# Shaping a minibinder against ferredoxin

The target is a ferredoxin from Pseudomonadota.

Target sequence: MAVLSEVKMQSNPPTLITDGAGVEALCQSCGVCCSTFRISFYWGETTAAEGGFVPVELTEQMNLYRSCMKGSSQSKPRCIALAGNLGESVTCTVYENRPSPCREYDVFDAQGELNPRCNQARAKHGFEPLNVRFVPKTTA

Starting binder: GLRKKAAKIKTKEDLAKFVDFIFKLAKSRVSGKIYRIAKIGMKRMKRMIRRNPRYFKVILRGAKKMPSNQDVFDFLVNEMVMQGLDQMRQN

In silico complex, binder last:
Amino acid sequence: MAVLSEVKMQSNPPTLITDGAGVEALCQSCGVCCSTFRISFYWGETTAAEGGFVPVELTEQMNLYRSCMKGSSQSKPRCIALAGNLGESVTCTVYENRPSPCREYDVFDAQGELNPRCNQARAKHGFEPLNVRFVPKTTA
Amino acid sequence: GLRKKAAKIKTKEDLAKFVDFIFKLAKSRVSGKIYRIAKIGMKRMKRMIRRNPRYFKVILRGAKKMPSNQDVFDFLVNEMVMQGLDQMRQN
Repeated sequence: MAVLSEVKMQSNPPTLITDGAGVEALCQSCGVCCSTFRISFYWGETTAAEGGFVPVELTEQMNLYRSCMKGSSQSKPRCIALAGNLGESVTCTVYENRPSPCREYDVFDAQGELNPRCNQARAKHGFEPLNVRFVPKTTA
Repeated sequence: GLRKKAAKIKTKEDLAKFVDFIFKLAKSRVSGKIYRIAKIGMKRMKRMIRRNPRYFKVILRGAKKMPSNQDVFDFLVNEMVMQGLDQMRQN
């Protein structure tokens, strides 16, 4: 296999993702982009604060204002809440109570293009790039 | 002051305007580098405030619980900077 796998924009047509269920299924087949970065947020999002929702026992406080998900702030990061096998099948064990960085991660931009961090993270983990595009059923 | 303004906030729009106000106040109080990062974070915060009801409520509660005007300012500016840094790392 050539080390110089030449950068190709797209040699095959992309797989079309048309709704939120499709995006969720895509991410459950991957997990890499959500497990590559330090996941930090205001500690008030944790259950240590009134109205917090991220289980505090899955976090560690980094400073006066910020907490992070355990496992996400180390040299080979993996969020403690990520279950399953990267690139195959994963779930977030706190999906409904995700901290804001995870909830606000846009997999596709407004133009339907995949967030480049997805394929950058996949490359770092030795996975092939995703060839996908989001095409909503109705544009208003 | 800032505490009294925070105490009166009830809606997402009010909080977004308050975040804008704090951002503008920061111009004379932080370095130009930090201010540019905070601008990115301010925009991200406003988007999250509008889209994420739980984030809105958590930030509002945080701002209302700060014991001084300076603490309100520091809380929101720190959140802007951290959101800005998080956004830059995604790109």

All structures here are computed rather than measured, so every effect on binding is a prediction.

## The aromatic patch and its surroundings

Phe75Leu, Asp86Lys and Gln90Lys in the starting binder: good idea or bad idea? Bad idea; predicted binding drops sharply. Originally, Phe75 rests against target Tyr42 and Tyr65, Asp86 forms a salt bridge with target Arg66, and Gln90 touches target Tyr105. The variant cannot be placed reliably, but losing an aromatic ring and facing arginine with lysine could both hurt. The starting design remains the baseline, which only an improvement replaces.

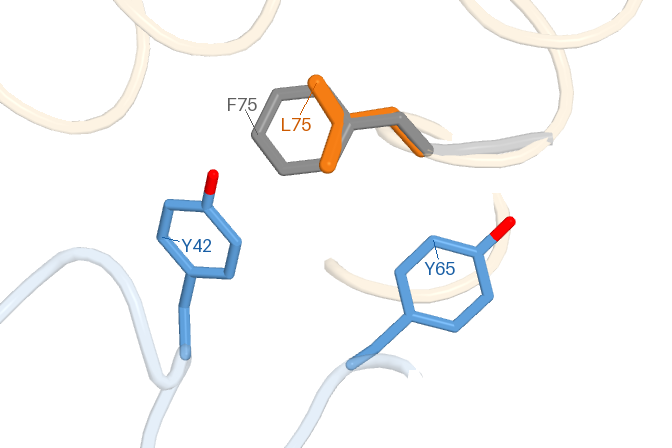
Phe75Leu overlaid on the earlier pose near target Tyr42 and Tyr65, with the old side chain gray, the new one orange and target residues blue. Each close-up shows one of several predicted models, with close polar atoms joined by dashes; the description keeps to bonds found in a majority of the models.

Should the combination of Arg61His, Phe75His and Arg89Glu be avoided? Yes, modelled binding falls steeply. His61 settles against target Glu50, and Glu89 turns a like-charge encounter with target Arg38 into a salt bridge. His75 keeps target Tyr42 but trades packing against Tyr65 for a backbone hydrogen bond. That lost packing may outweigh the gains, though no mutation is isolated.

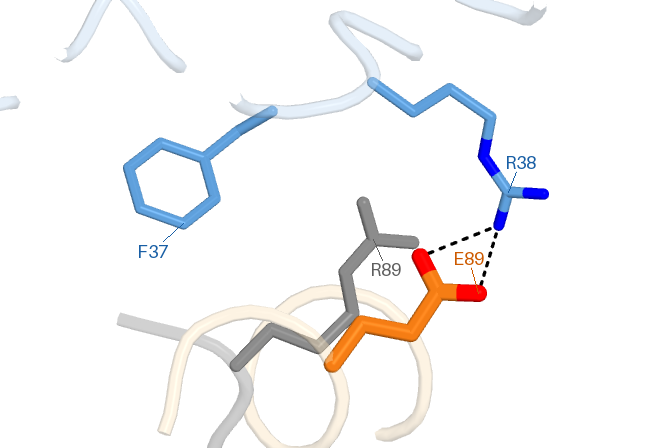
Arg89Glu beside target Phe37 and Arg38.

Is binding gained or reduced with Met48Lys, Ile59Leu and Asp86Gln? Greatly reduced, in the prediction. In the baseline, Met48 lies against target Glu104, Ile59 grazes target Tyr42, and Asp86 pairs with target Arg66. Neutral glutamine cannot keep that salt bridge, but without a dependable model of the complex, the cause stays open.

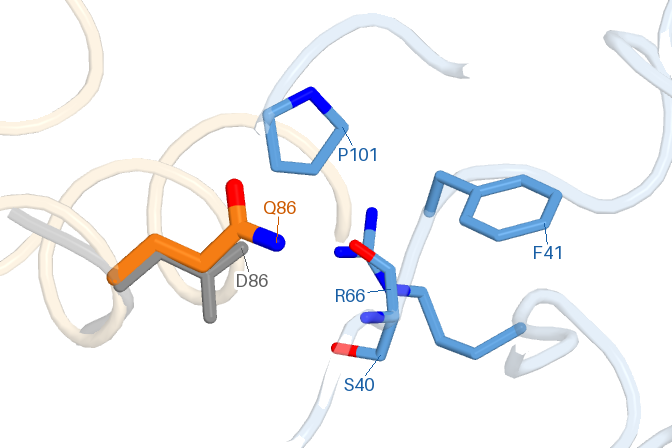
Asp86Gln overlaid on the earlier pose near target Ser40, Arg66 and Pro101.

## The binder helices around target Tyr42

Is binding worse or better with Val58Arg? It is predicted to be far worse. Val58 nestles against target Tyr42, Gly44 and Glu45, whereas the arginine variant finds no convincing placement. Although Glu45 offers an opposite charge, this spot probably suits a compact, nonpolar side chain better than a long, charged one.

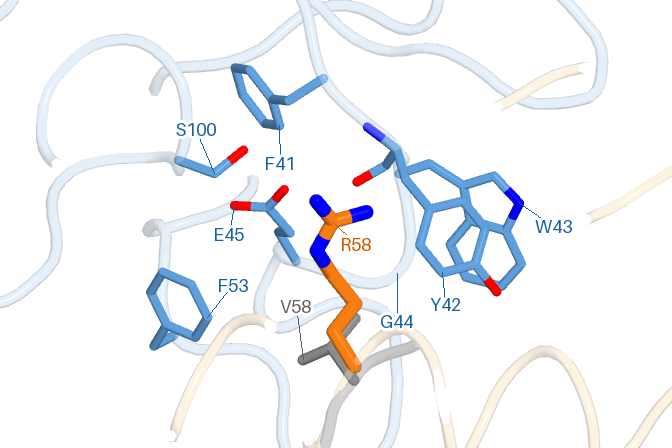
Val58Arg overlaid on the earlier pose among target Tyr42, Gly44 and Glu45.

Do Asn52Arg, Tyr55Phe and Val58Glu disrupt association with the target? Yes, computed association suffers badly, and the binder's position becomes uncertain. Beforehand, Asn52 hydrogen-bonds to target Glu104 and Tyr55 leans on target Ser100. A charge again replaces Val58, consistent with a nonpolar preference there, although the other mutations may contribute.

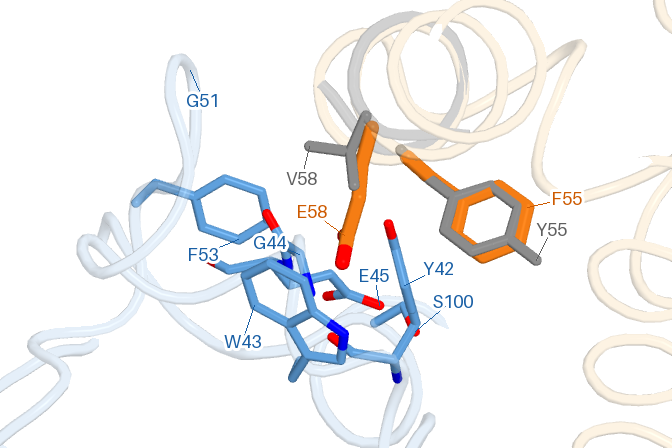
Val58Glu and Tyr55Phe overlaid on the earlier pose near target Tyr42, Glu45 and Ser100.

Lys65Glu with Phe75His: good idea or bad idea? Bad idea; expected binding is much weaker, with no trustworthy new contacts to inspect. Lys65 only brushes target Glu50, but an acid there could repel it. Histidine is also more polar than Phe75 and may fit target Tyr42 and Tyr65 less well.

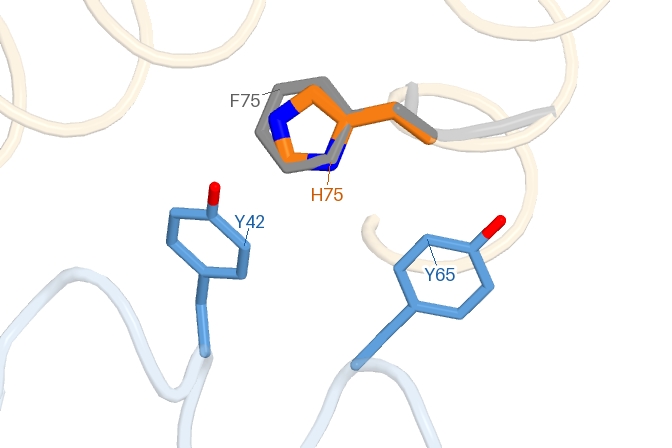
Phe75His beside target Tyr42 and Tyr65.

Should Arg51Thr, Arg54Lys and Ile59Lys together be avoided? Yes, predicted binding plunges, and no clear arrangement emerges. Baseline Arg51 bridges target Glu104 and Asp106, which short, neutral threonine cannot do. Arg54 touches target Phe53 and hydrogen-bonds to Asn97 and the Glu96 backbone. Lysine may lose those bonds, while a charge at binder position 59 could disturb the binder's own packing.

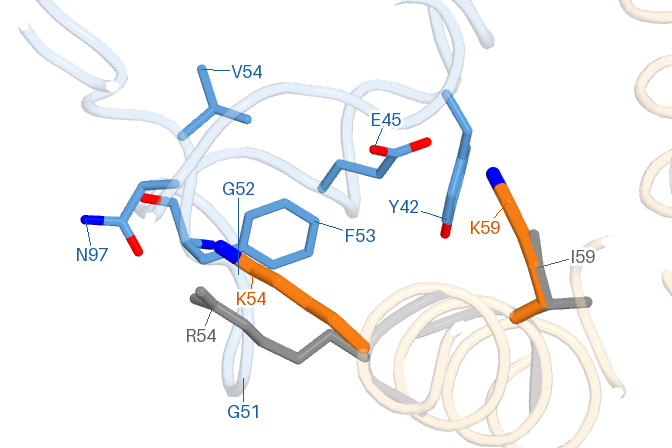
Arg54Lys and Ile59Lys overlaid on the earlier pose near target Tyr42, Phe53 and Asn97.

## The helix facing target Tyr65 and Arg66

Is binding gained or reduced with Glu79Pro and Arg89Ala? Reduced, by a large computed margin. Glu79 forms a salt bridge with target Arg66, while Arg89 sits near target Arg38 and bonds through its backbone to target Arg117. The new contacts are unresolved, but proline is a plausible culprit because it removes the charge and tends to break helices.

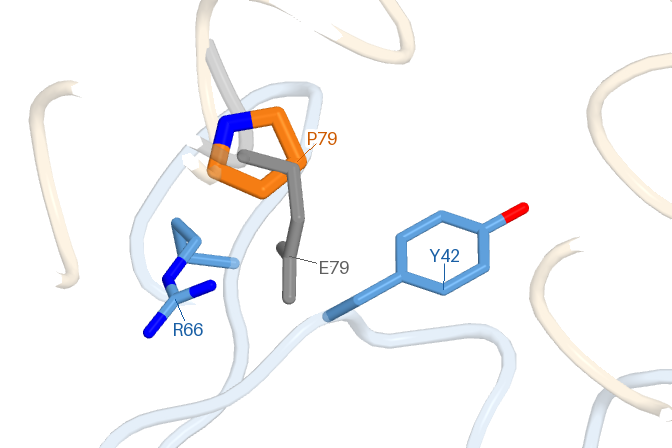
Glu79Pro overlaid on the earlier pose near target Tyr42 and Arg66.

Is binding worse or better with Met82Glu? Better, according to the prediction. Both side chains lie against target Arg66, and binder Gln90 gains packing against target Arg117. Glutamate probably helps by bringing a negative charge beside Arg66 while preserving the contact. This design becomes the baseline.

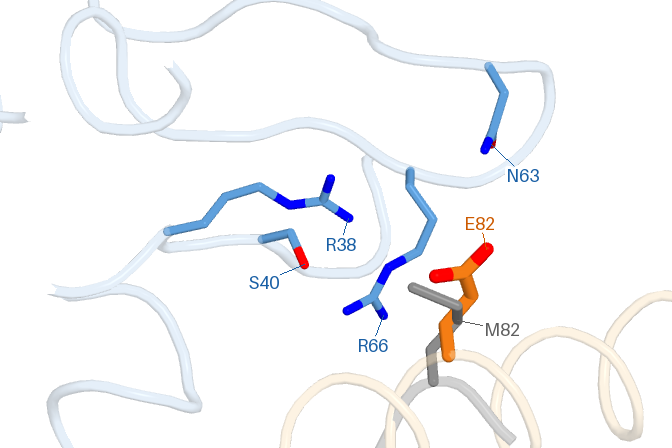
Met82Glu near target Arg38, Ser40 and Arg66.

Does Asn78His disrupt association? No, modelled association is about the same. Asn78 touches target Tyr65; histidine keeps that contact and also reaches target Arg66. The added contact brings no clear benefit, so the baseline keeps Asn78.

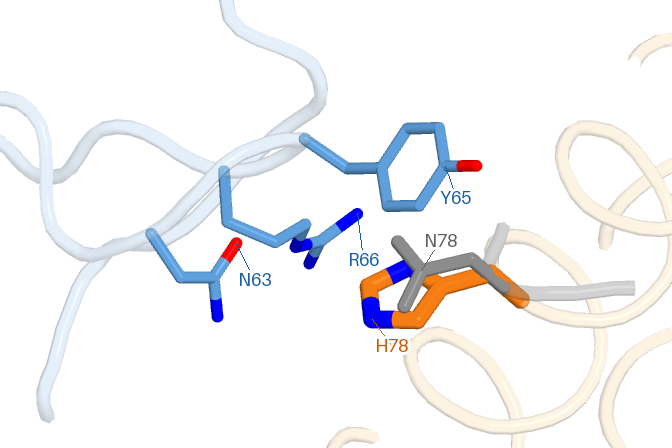
Asn78His beside target Asn63, Tyr65 and Arg66.

## Target Arg103, the binder's tail and neighbouring positions

Arg54Gln with Asp86Ala: good idea or bad idea? Bad idea; predicted affinity falls a long way. Gln54 stays against target Phe53 and ends the like-charge encounter with target Arg103, but loses the hydrogen bonds to target Glu96 and Asn97. Ala86 gives up the salt bridge to target Arg66. New hydrogen bonds from binder Gln83 and Gln90 apparently do not compensate.

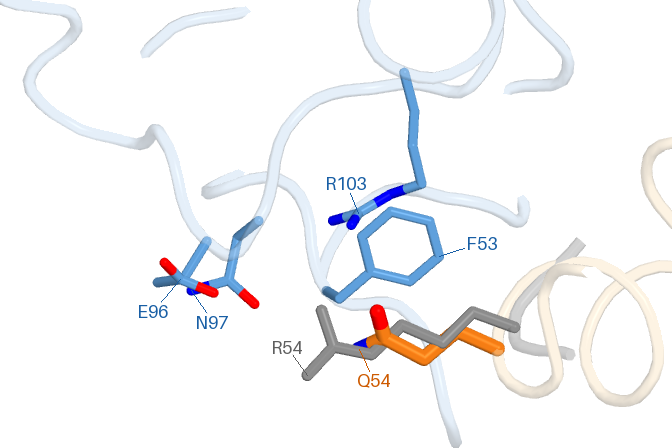
Arg54Gln among target Phe53, Glu96, Asn97 and Arg103.

Should the combination of Lys17Asp, Asn52Asp and Gln90Glu be avoided? No, it boosts predicted binding. Asp52 exchanges a hydrogen bond to target Glu104 for a salt bridge with target Arg103, and binder Arg47 now pairs with Glu104. Glu90 keeps the same contacts with target Arg117, and binder position 17 has no steady contact before or after. The new charge pairs are the likeliest explanation, and all three mutations enter the baseline.

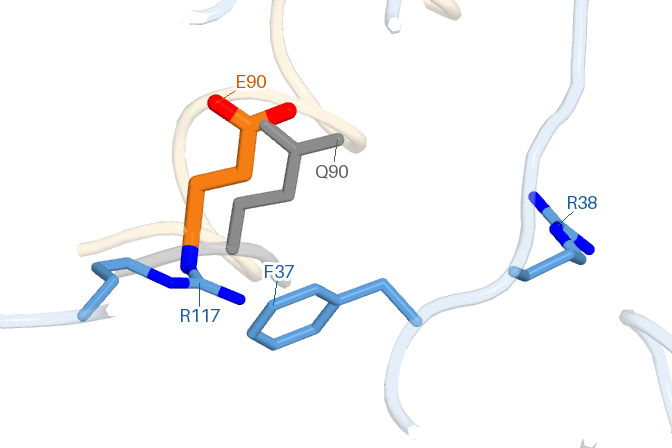
Gln90Glu near target Phe37, Arg38 and Arg117.

Is binding gained or reduced with Asp52Ala? Reduced, in the model. Alanine touches target Glu104, but the salt bridge to target Arg103 disappears, as does the one between binder Arg47 and Glu104. This single mutation supports a role for Asp52 in the previous round's gain, and the aspartate stays.

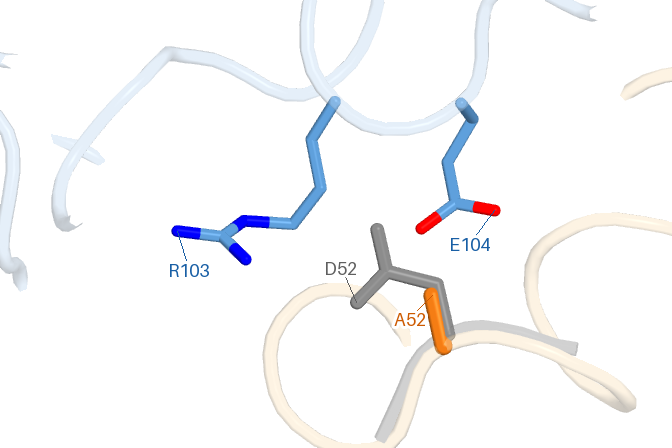
Asp52Ala beside target Arg103 and Glu104.

Is binding worse or better with Arg54Glu and Asp86Gly? It is computed to be better, and both mutations join the baseline. Glu54 keeps target Phe53 and removes a positive charge near target Arg103, while losing the bonds to target Glu96 and Asn97. Gly86 lets go of target Ser40 and Arg66. The binder shifts, its Arg51 and Arg61 gaining hydrogen bonds to the target backbone at Glu104 and Gly51, respectively.

Arg54Gln with Asp86Ala removes the same side chains and fares poorly, so relieving repulsion is probably not enough. The negative charge, glycine's flexibility or the changed baseline may make the difference.

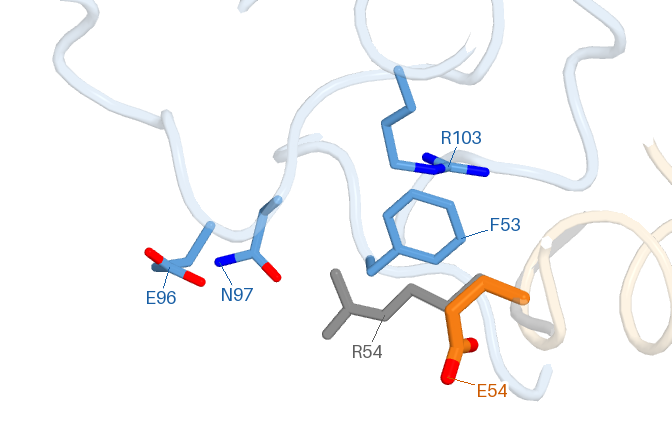
Arg54Glu among target Phe53, Glu96, Asn97 and Arg103.

Do Glu54Ser, Asn78His and Asn91Gln disrupt association? Yes, predicted association weakens greatly. Ser54 and His78 retain contact with target Phe53 and Tyr65, respectively. Gln91, however, loses asparagine's hold on target Ser73 and the backbone of Ser72 and Gln74. The binder shifts, and the bonds just gained by its Arg51 and Arg61 vanish. Since Asn78His alone is neutral on an earlier baseline, suspicion falls on the other two.

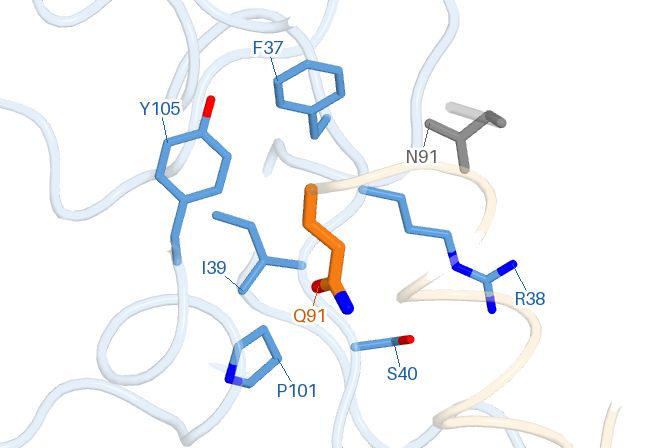
Asn91Gln, with the old binder overlaid on the new pose, near target Phe37, Arg38 and Tyr105.

Ile59Trp: good idea or bad idea? Bad idea; modelled binding drops heavily. Ile59 only skims target Tyr42, and tryptophan makes no lasting target contact. Binder Arg51 loses its bonds to target Asp106 and the Glu104 backbone, and binder Arg61 loses its bond to target Gly51, although binder Glu54 gains a salt bridge with target Arg103. The bulky ring may disturb how the binder's helices present their side chains, and Ile59 stays.

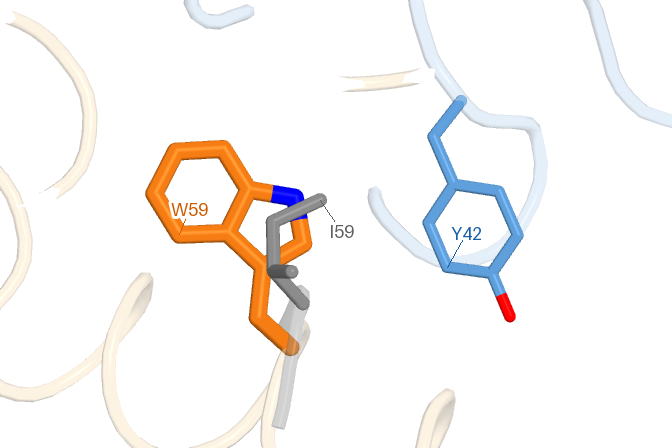
Ile59Trp near target Tyr42.

## The whole interface

The best design carries Lys17Asp, Asn52Asp, Arg54Glu, Met82Glu, Asp86Gly and Gln90Glu. It is predicted to bind far better than the starting binder, and its interface is modelled with confidence.

Final binder: GLRKKAAKIKTKEDLADFVDFIFKLAKSRVSGKIYRIAKIGMKRMKRMIRRDPEYFKVILRGAKKMPSNQDVFDFLVNEMVEQGLGQMREN

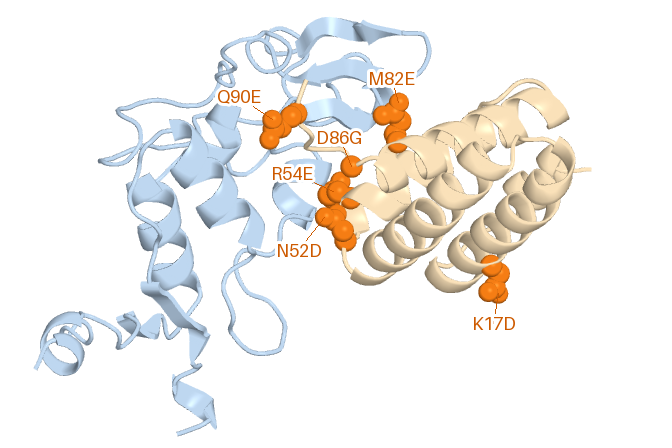
The final complex, with the target pale blue, the binder pale orange and side chains that differ from the start as orange spheres.

The predictions favor a nonpolar centre surrounded by matched charges. At the centre, the binder does best with compact Val58 against target Tyr42, Gly44 and Glu45, and Ile59 alongside. Aromatic Phe75 spans target Tyr42 and Tyr65, though its replacements are tested only in combination.

Around that centre, acids suit binder position 52, facing target Arg103, and positions 79 and 82, facing target Arg66. Binder arginines 44, 47 and 51 meet target Glu104 and Asp106. Glu54 and Gly86 are favored as a pair. In the binder's tail, Met88 lies among target Phe37, Pro101, Cys102 and Tyr105, Glu90 pairs with target Lys124, and Asn91 holds the target loop around Ser73.

The predictions argue against a long, charged side chain at binder position 58, a bulky ring at 59 and loss of the acid at 52. Less directly, they discourage replacing Phe75, Arg51 or Asn91, or putting proline into the helix at 79.